Interviewer: The target is protein phosphatase 1 regulatory subunit 42 from Bacteroidales, possibly a single domain of it.
Target sequence: MESLRLLSGTYSLNLSNCALADLAPLAECRELMTLDLSAARLKPTVIDHYLTTLVEHYGDRRNCTVILPTAPTGTYREPDRDTETGRYRIASGMEAVWVILHEEAWNEGGAWKFIIDDITYTVE
Starting binder, the first template: DFFKILALIVKRFKEKIKKRGESPEGIRPIEINFDAETGKIEIIIEFRKDGKIFTIKFTSKATISDDN

Folding the sequences together gives this model.
């Protein structure tokens, strides 16, 4: 999408008081270092979709600090694996957070951070 | 449509830089702040000209809403 490429290269994005229905386009902003959504109005399922899209868009991208206004669905845990492919079967946004934080290659240049309900989730 | 509208606003500011410039290169947004309550948008754009790096801050008002 040409218009979304105009946002590529953005290091910092703050969206306040926005009611956003779809965050998946942000997965294309691979240079983001800070995504501040703490004052946004987001449903947990919208957050789930963004997080799972980040996992699906594997590739070179900068580690990011993501500040969320509310928790995604689920519990922070390792997802179950698909018995046929051996790949993670991600059931919730919190499982997606776990995957991002446990993928060694995605955190080599610096650790991802997710700030959710005043709890920082990160590598360590 | 939120991100499409935001991208069009960024495009408009990039074009202002091109119109003033003598071939500026690497024009990209590096910081975007938007508050839907006030409508205030702040965009910092970085570009290169004659081997030097420049930044410009644009401040504007915009109404951007999601389509739901």
């Amino acid at each position: 999408m040409e218009s979304l490429r105009l946002l590529s290269g953005t290091y910092s994005l703050n969206l306040s008081n926005c009611a956003l229905a779809d965050l998946a386009p942000l997965a294309e902003c691979r240079e983001l270092m800070t995504l501040d959504l703490s004052a946004a109005r987001l449903k947990p399922t919208v957050i789930d979709h963004y997080l799972t899209t980040l996992v699906e868009h594997y590739g070179d991208r900068r580690n990011c600090t993501v500040i969320l206004p509310t928790a995604p669905t689920g519990t922070y845990r390792e997802p179950d694996r698909d018995t046929e492919t051996g790949r993670y079967r991600i059931a919730s946004g919190m499982e997606a957070v776990w995957v991002i934080l446990h993928e060694e290659a995605w955190n080599e240049g610096g650790a991802w951070k997710f700030i959710i309900d005043d709890i920082t989730y990160t590598v360590e | 449509d939120f991100f499409k509208i935001l991208a069009l606003i960024v495009k408009r500011f990039k074009e202002k830089i091109k119109k003033r410039g003598e071939s500026p290169e690497g024009i990209r947004p590096i910081e975007i702040n938007f508050d839907a309550e006030t409508g205030k948008i702040e965009i910092i754009i970085e570009f290169r000209k004659d081997g030097k790096i420049f930044t410009i801050k644009f401040t504007s008002k915009a109404t951007i809403s999601d389509d739901n």
Every structure and every binding call here comes from computation; none of it is measured.

Interviewer: The first variant pairs p.Phe2Lys with p.Arg28Thr. What do the old residues touch?

Designer: Phe2, in the binder's first helix, packs against the target's Leu15, Cys18 and Leu20. Arg28, in the first strand, hydrogen-bonds to the target's Tyr11 and lies against it. With both swaps, the variant ranks far lower, so the template stays. Lys2 has no lasting contact, and Thr28 only grazes Gly9. Helix residues Leu6, Ala7 and Val10 also lose the target's Leu7. A charged side chain probably suits that greasy patch poorly, though the pair can't say which swap costs more.

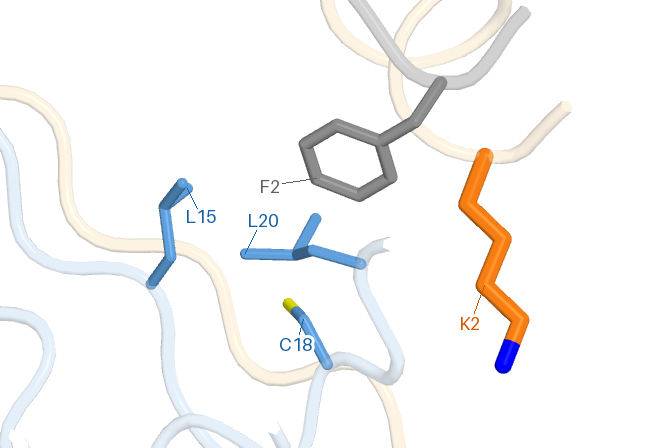
Close-up of p.Phe2Lys near the target's Leu15, Cys18 and Leu20, with the old side chain gray, the new one orange and the target's residues blue. Throughout, dashed lines are the polar contacts of just the one model drawn; the text goes by what most predictions agree on, which may be fewer bonds.

Interviewer: Next come p.Lys11Pro and p.Lys14Val, both in the helix.

Designer: Lys11 packs on the target's Leu6, and Lys14 has only a passing contact with it. Predicted binding is reduced, and the template is kept. Neither new residue holds a steady contact, while Phe2 loses Cys18 and Leu20, and Phe3 trades Leu15 for Leu4. Proline tends to disrupt a helix, which may be why the neighbors move, but the swaps aren't separated.

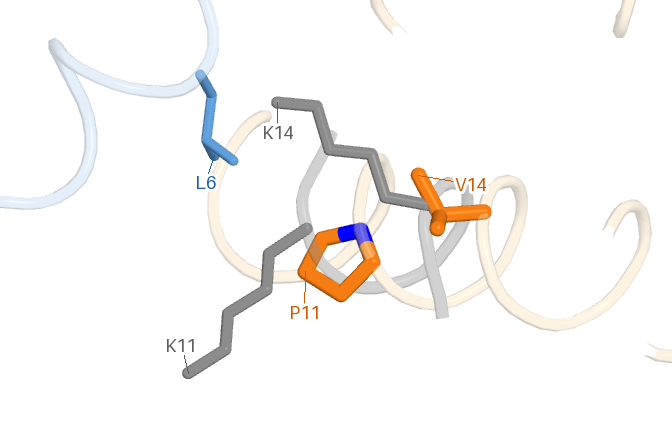
Close-up of p.Lys11Pro and p.Lys14Val beside the target's Leu6.

Interviewer: Then p.Phe2Leu and p.Phe3Leu together. What does Phe3 do?

Designer: It packs on the target's Leu15, Leu23, Pro25 and Leu26, next to the patch that Phe2 covers. By the model, this variant is less likely to bind, and it isn't carried forward. Leu2 keeps Cys18 and Leu20 but not Leu15; Leu3 keeps only Leu26. Leucine is greasy too, but smaller and without a ring, so it probably covers less of the surface.

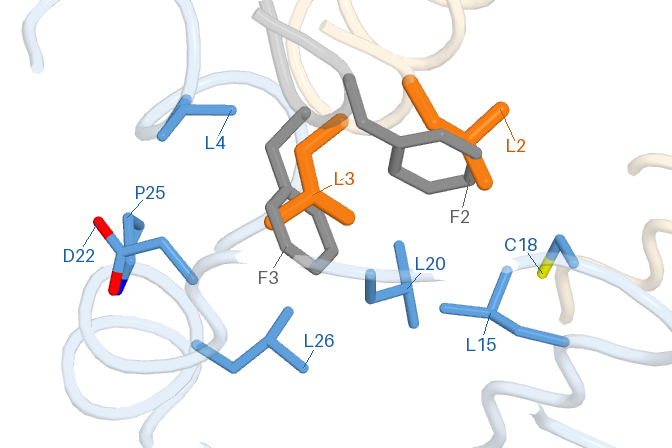
Close-up of p.Phe2Leu and p.Phe3Leu among the target's Leu4, Leu15, Cys18, Leu20, Asp22, Pro25 and Leu26.

Interviewer: A single swap now: p.Ala36Leu.

Designer: Ala36 sits in the loop just after the first strand. Its backbone hydrogen-bonds with the backbone of the target's Ser16, and its small side chain rests on Asn17 and Cys18. The variant is expected to be a much weaker binder, and the template stands. The model no longer settles on a placement for the binder, so there are no new contacts to read. The likely problem is size: leucine may be too bulky for this spot.

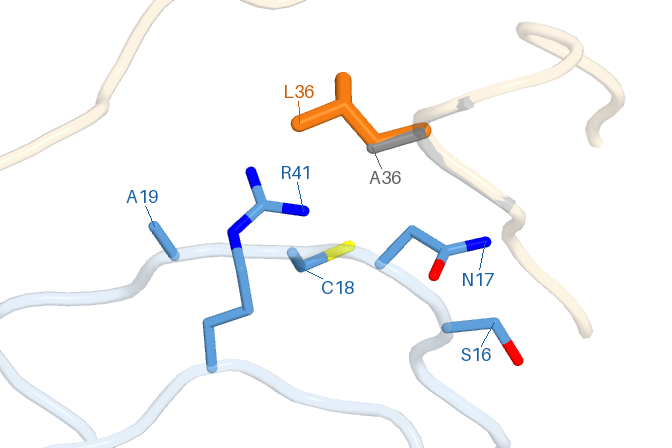
Close-up of p.Ala36Leu near the target's Ser16, Asn17, Cys18, Ala19 and Arg41.

Interviewer: What about p.Phe3Glu with p.Ile30Val?

Designer: Phe3 has the four greasy contacts already described. Ile30, in the first strand, pairs through its backbone with the target's Tyr11 and Ser12 and packs on Tyr11. This one ranks lower, and the template doesn't change. Val30 keeps all of Ile30's contacts, whereas Glu3 holds none, and the whole binder shifts. That points toward the negative charge in a greasy site as the likelier cost, without proving it.

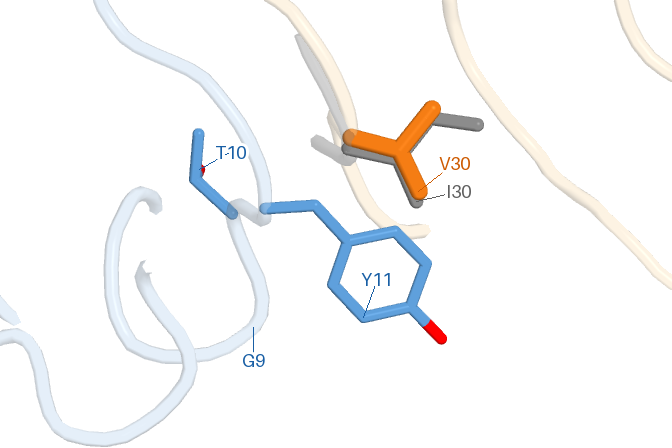
Close-up of p.Ile30Val near the target's Gly9, Thr10 and Tyr11.

Interviewer: Now p.Arg28Lys and p.Phe34Tyr, both in the first strand.

Designer: Arg28 hydrogen-bonds to Tyr11 and packs on it. Phe34 pairs through its backbone with the target's Asn14 and Ser16, while its ring lies on Cys18. Predicted binding is improved, and both swaps enter the template. Lys28 keeps the hydrogen bond but not the packing, and Tyr34 keeps everything Phe34 had. Both swaps preserve the character of the side chain, charge in one case and aromatic ring in the other. That fits the contacts surviving, but doesn't explain the gain or show which swap brings it.

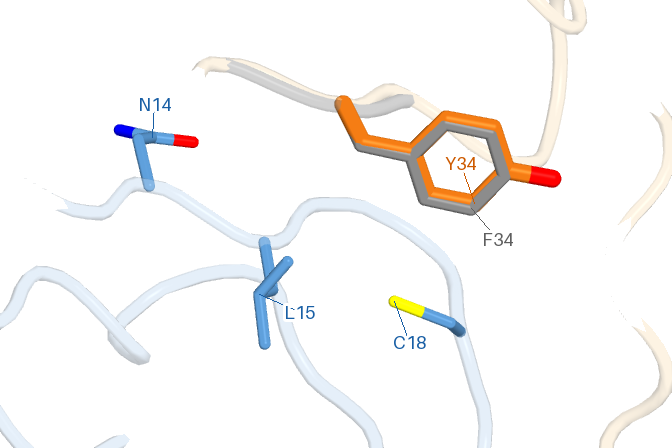
Close-up of p.Phe34Tyr near the target's Asn14, Leu15 and Cys18.

Interviewer: On that new template, p.Ile45Phe is tried alone. Where is it?

Designer: In the second strand, where Ile45 has no steady contact with the target. The variant is more likely to bind, by the model, and becomes the template. Phe45 doesn't touch the target either. Elsewhere, Lys28 now packs on Tyr11 as well as hydrogen-bonding to it, while Ala7 loses the target's Leu6. The effect is presumably indirect, perhaps through the larger ring supporting the binder's own fold, but the contacts don't settle it.

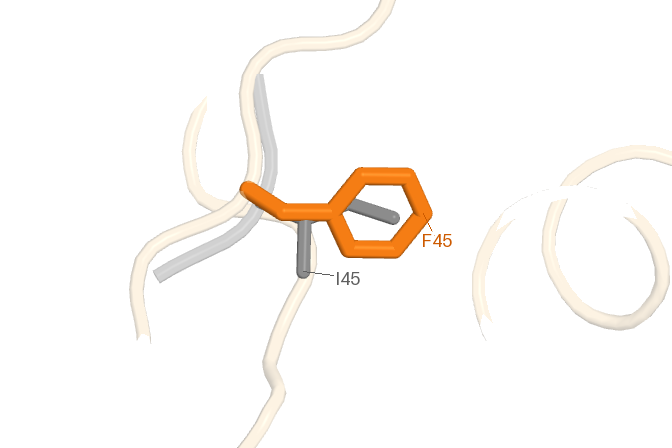
Close-up of p.Ile45Phe, with no target residue near enough to be drawn.

Interviewer: Next, p.Leu6Tyr in the helix and p.Ile32Leu in the first strand.

Designer: The binder's Leu6 packs on the target's Leu7. Ile32 packs on Thr10 and Leu13 and pairs through its backbone with Ser12 and Asn14. Together, the swaps send predicted binding sharply down, and the template remains. Tyr6 actually gains contacts, packing on the target's Leu6 and Leu7 and hydrogen-bonding to the backbone of Leu6. Leu32 keeps its backbone pairing but loses Thr10. Meanwhile Phe2 drops Cys18 and Leu20, and Phe3 drops Leu15. A bulkier residue 6 may push the helix off its best position, though Leu32 could share the blame.

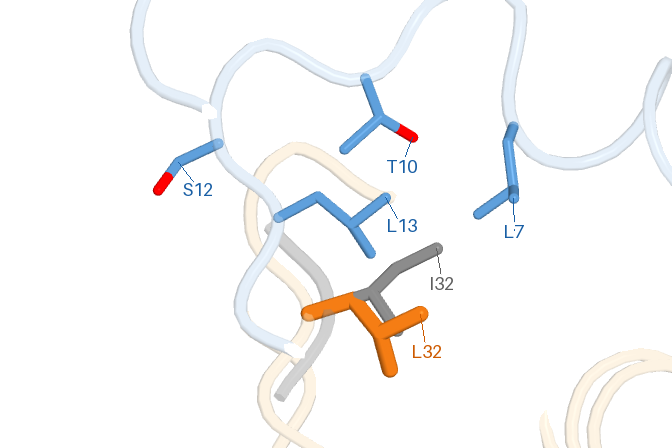
Close-up of p.Ile32Leu near the target's Leu7, Thr10, Ser12 and Leu13.

Interviewer: Two helix swaps follow, p.Val10Leu and p.Lys11Leu.

Designer: Val10 packs on the target's Leu7, and Lys11 on its Leu6. Predicted binding is essentially unchanged, so the pair isn't adopted. Leu10 reaches both leucines, Leu11 stays on Leu6, and Pro29 joins in there, but Ala7 lets go of Leu7. The extra greasy contact and that loss may roughly cancel.

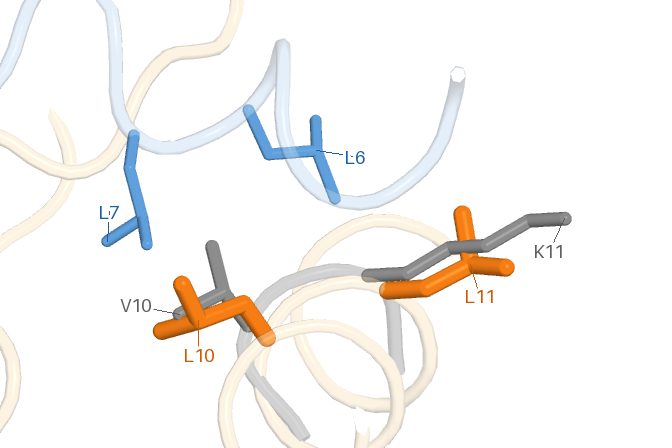
Close-up of p.Val10Leu and p.Lys11Leu near the target's Leu6 and Leu7.

Interviewer: And p.Ala7Pro with p.Lys11Leu?

Designer: Ala7 packs on the target's Ser3 and Leu7 from the middle of the helix, and Lys11 packs on Leu6. The result ranks lower, leaving the template alone. Pro7 touches Ser3 and Leu6, Leu11 barely reaches Leu6, and the two phenylalanines lose Cys18 and Leu15 between them. Since p.Lys11Leu also appears in the preceding, neutral pair, proline's poor fit in a helix is the likelier cause.

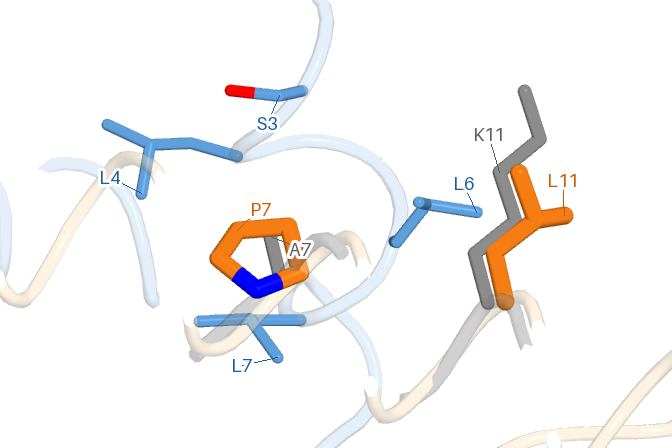
Close-up of p.Ala7Pro and p.Lys11Leu near the target's Ser3, Leu4, Leu6 and Leu7.

Interviewer: Now p.Tyr34Asn and p.Glu46Asp.

Designer: Tyr34 packs on Cys18 and pairs through its backbone with Asn14 and Ser16. Glu46, in the second strand, only brushes Tyr11. This variant is expected to be a far weaker binder, and the template holds. The model finds no reliable placement, so no contacts can be compared. Losing the aromatic ring at 34 is the plausible reason, given how little Glu46 touches.

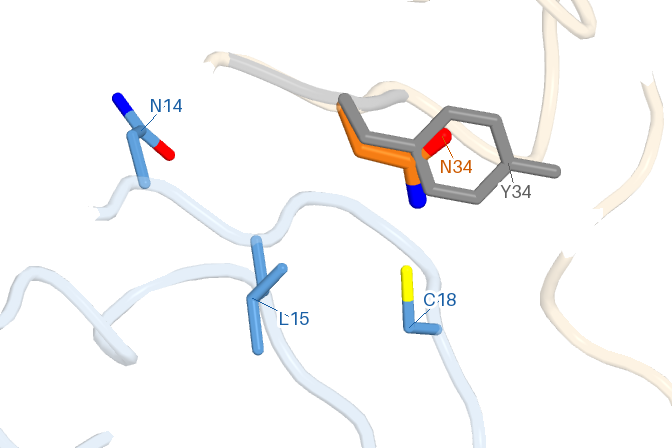
Close-up of p.Tyr34Asn near the target's Asn14, Leu15 and Cys18.

Interviewer: What of p.Ile32Tyr with p.Asp35Asn?

Designer: Ile32 has the Thr10 and Leu13 packing and the backbone pairing noted earlier. Asp35, further along the strand, packs on Ser16 and hydrogen-bonds to Asn17. The variant ranks far lower and is dropped. Again the binder has no dependable position. Tyrosine is much larger than isoleucine and may not fit, but the loss of charge at 35 can't be excluded.

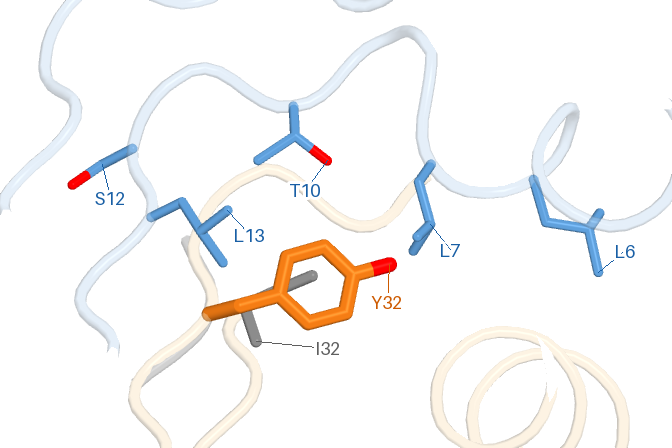
Close-up of p.Ile32Tyr near the target's Leu6, Leu7, Thr10, Ser12 and Leu13.

Interviewer: Then p.Glu37Lys and p.Asp67Asn, both in loops.

Designer: Glu37 hydrogen-bonds to the target's Asn17 and packs on it; Asp67 has no steady contact. By the model, the variant is about as likely to bind as the template, which is retained. Lys37 still packs on Asn17 without the hydrogen bond, and Asn67 just grazes Ala21. Reversing the charge seems tolerable here, perhaps because Asn17 is itself uncharged.

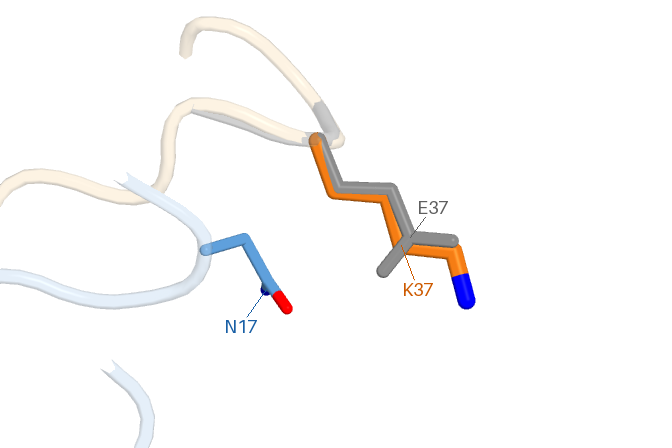
Close-up of p.Glu37Lys beside the target's Asn17.

Interviewer: Another charge reversal, p.Lys14Glu, this time alone.

Designer: Lys14 lies late in the helix and only skims the target's Leu6. Predicted binding doesn't move appreciably, and the template stays. Glu14 makes no steady contact, and both Leu6 and Ala7 of the binder lose the target's Leu7. The old side chain contributes little, which fits the flat result, although those two losses might have been expected to cost something.

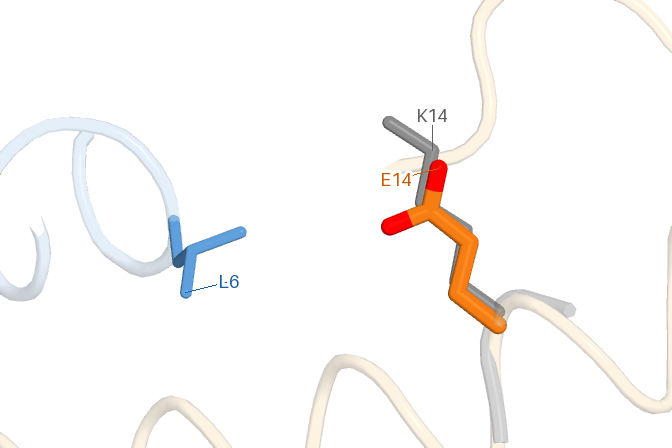
Close-up of p.Lys14Glu near the target's Leu6.

Interviewer: And p.Ser65Glu, near the binder's end?

Designer: Ser65 is in a loop without steady contact to the target. The variant ranks level with the template and isn't taken up. Glu65 makes no contact either, so the added charge probably sits too far away to matter.

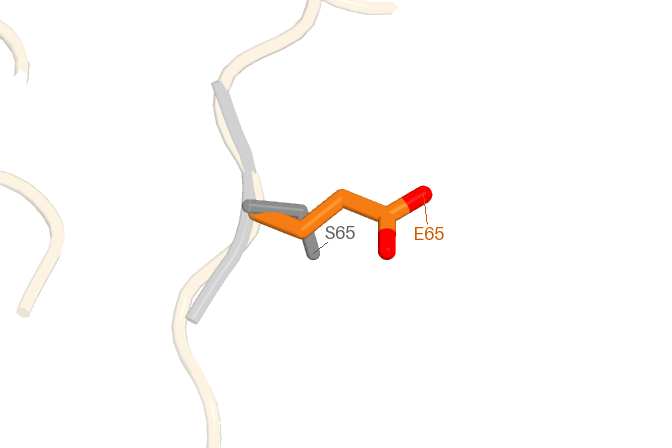
Close-up of p.Ser65Glu, with no target residue near enough to be drawn.

Interviewer: Here p.Val10Leu returns, without its partner.

Designer: Val10 packs on the target's Leu7. Alone, the swap makes for a much weaker predicted binder, and the template is unchanged. Leu10 moves to the target's Leu6, Ala7 loses Leu7, Lys11 loses Leu6, and Lys28 no longer packs on Tyr11. The larger side chain may crowd its neighbors. Why adding p.Lys11Leu makes it neutral isn't clear from the contacts.

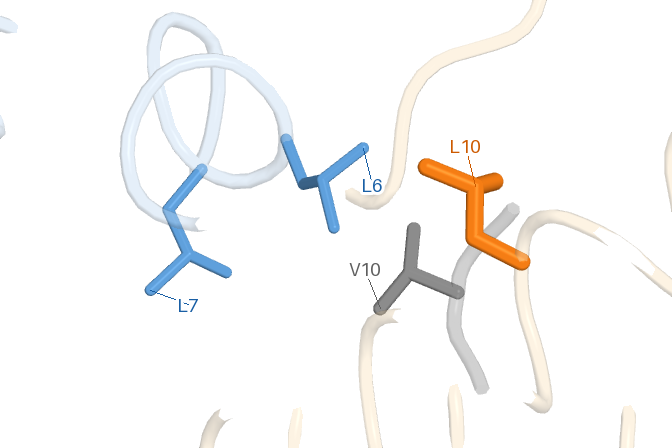
Close-up of p.Val10Leu near the target's Leu6 and Leu7.

Interviewer: Also on its own, p.Phe2Leu.

Designer: Phe2 still covers Leu15, Cys18 and Leu20. Predicted binding is reduced, and the template keeps its phenylalanine. Leu2 holds Leu15 and Leu20 but misses Cys18, while Ala7 picks up the target's Leu6. With nothing else changed, the cost belongs to this swap, probably through the smaller, ringless side chain.

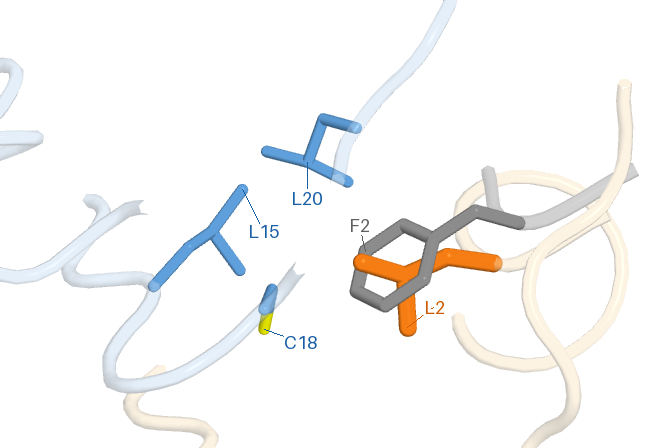
Close-up of p.Phe2Leu near the target's Leu15, Cys18 and Leu20.

Interviewer: Finally, p.Pro29Ala and p.Ala36Pro.

Designer: Pro29 makes a backbone hydrogen bond to Thr10. Ala36 pairs through its backbone with Ser16 and packs on Asn17 and Cys18. The variant is far less likely to bind, by the model, so the template stands. Ala29 keeps its bond. Pro36 keeps the packing but loses the backbone pairing, and Tyr34 and Asp35 lose Ser16 too. Proline has no backbone N-H to offer, which probably matters at 36.

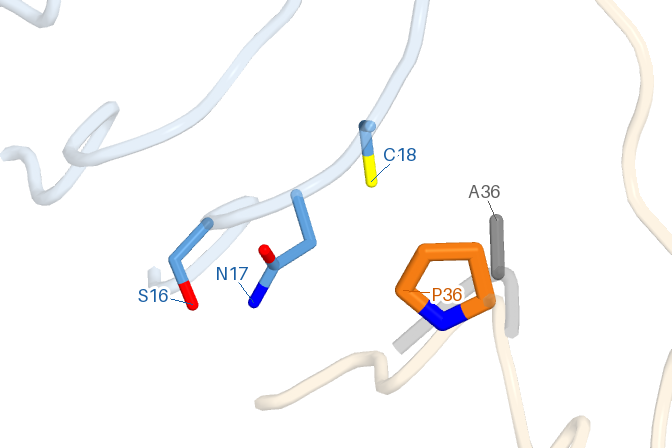
Close-up of p.Ala36Pro near the target's Ser16, Asn17 and Cys18.

Interviewer: Which design is the overall best?

Designer: The template carrying p.Arg28Lys, p.Phe34Tyr and p.Ile45Phe, which ranks higher than the start.
Final sequence: DFFKILALIVKRFKEKIKKRGESPEGIKPIEINYDAETGKIEIIFEFRKDGKIFTIKFTSKATISDDN

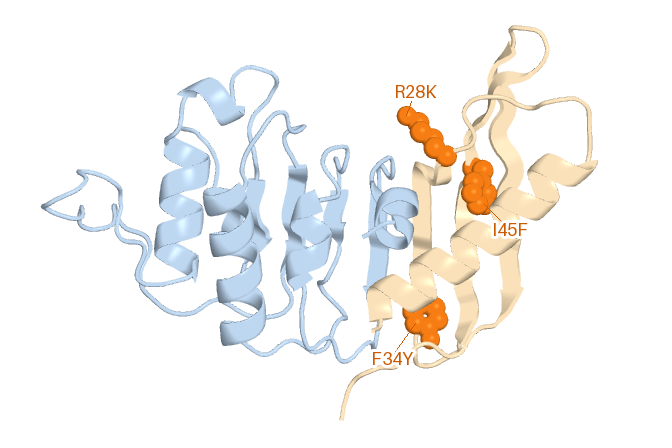
The whole final complex, with the target pale blue, the binder pale orange and the side chains that differ from the start shown as orange spheres.

Interviewer: So what does this target want from a binder?

Designer: The predictions favor two surfaces working together. On the helix, position 2 wants phenylalanine: leucine alone costs binding there. Position 3 seems to want it too, though its swaps always come in pairs. Positions 6, 7 and 10 lie against the target's leucines and favor compact, greasy residues, with proline best avoided inside the helix. Position 11 is more forgiving of leucine.

On the first strand, backbone pairing with the target's Tyr11 to Ser16 runs through positions 30, 32 and 34. Isoleucine looks best at 32 and an aromatic ring at 34, while a positive charge at 28 suits Tyr11; all three rest on paired swaps. Position 36 needs something small that leaves its backbone free, so neither leucine nor proline.

Positions 14, 37 and 65 tolerate a change of charge, and are poor places to look for large gains. Position 45 is the reminder that a residue away from the target can still improve the prediction.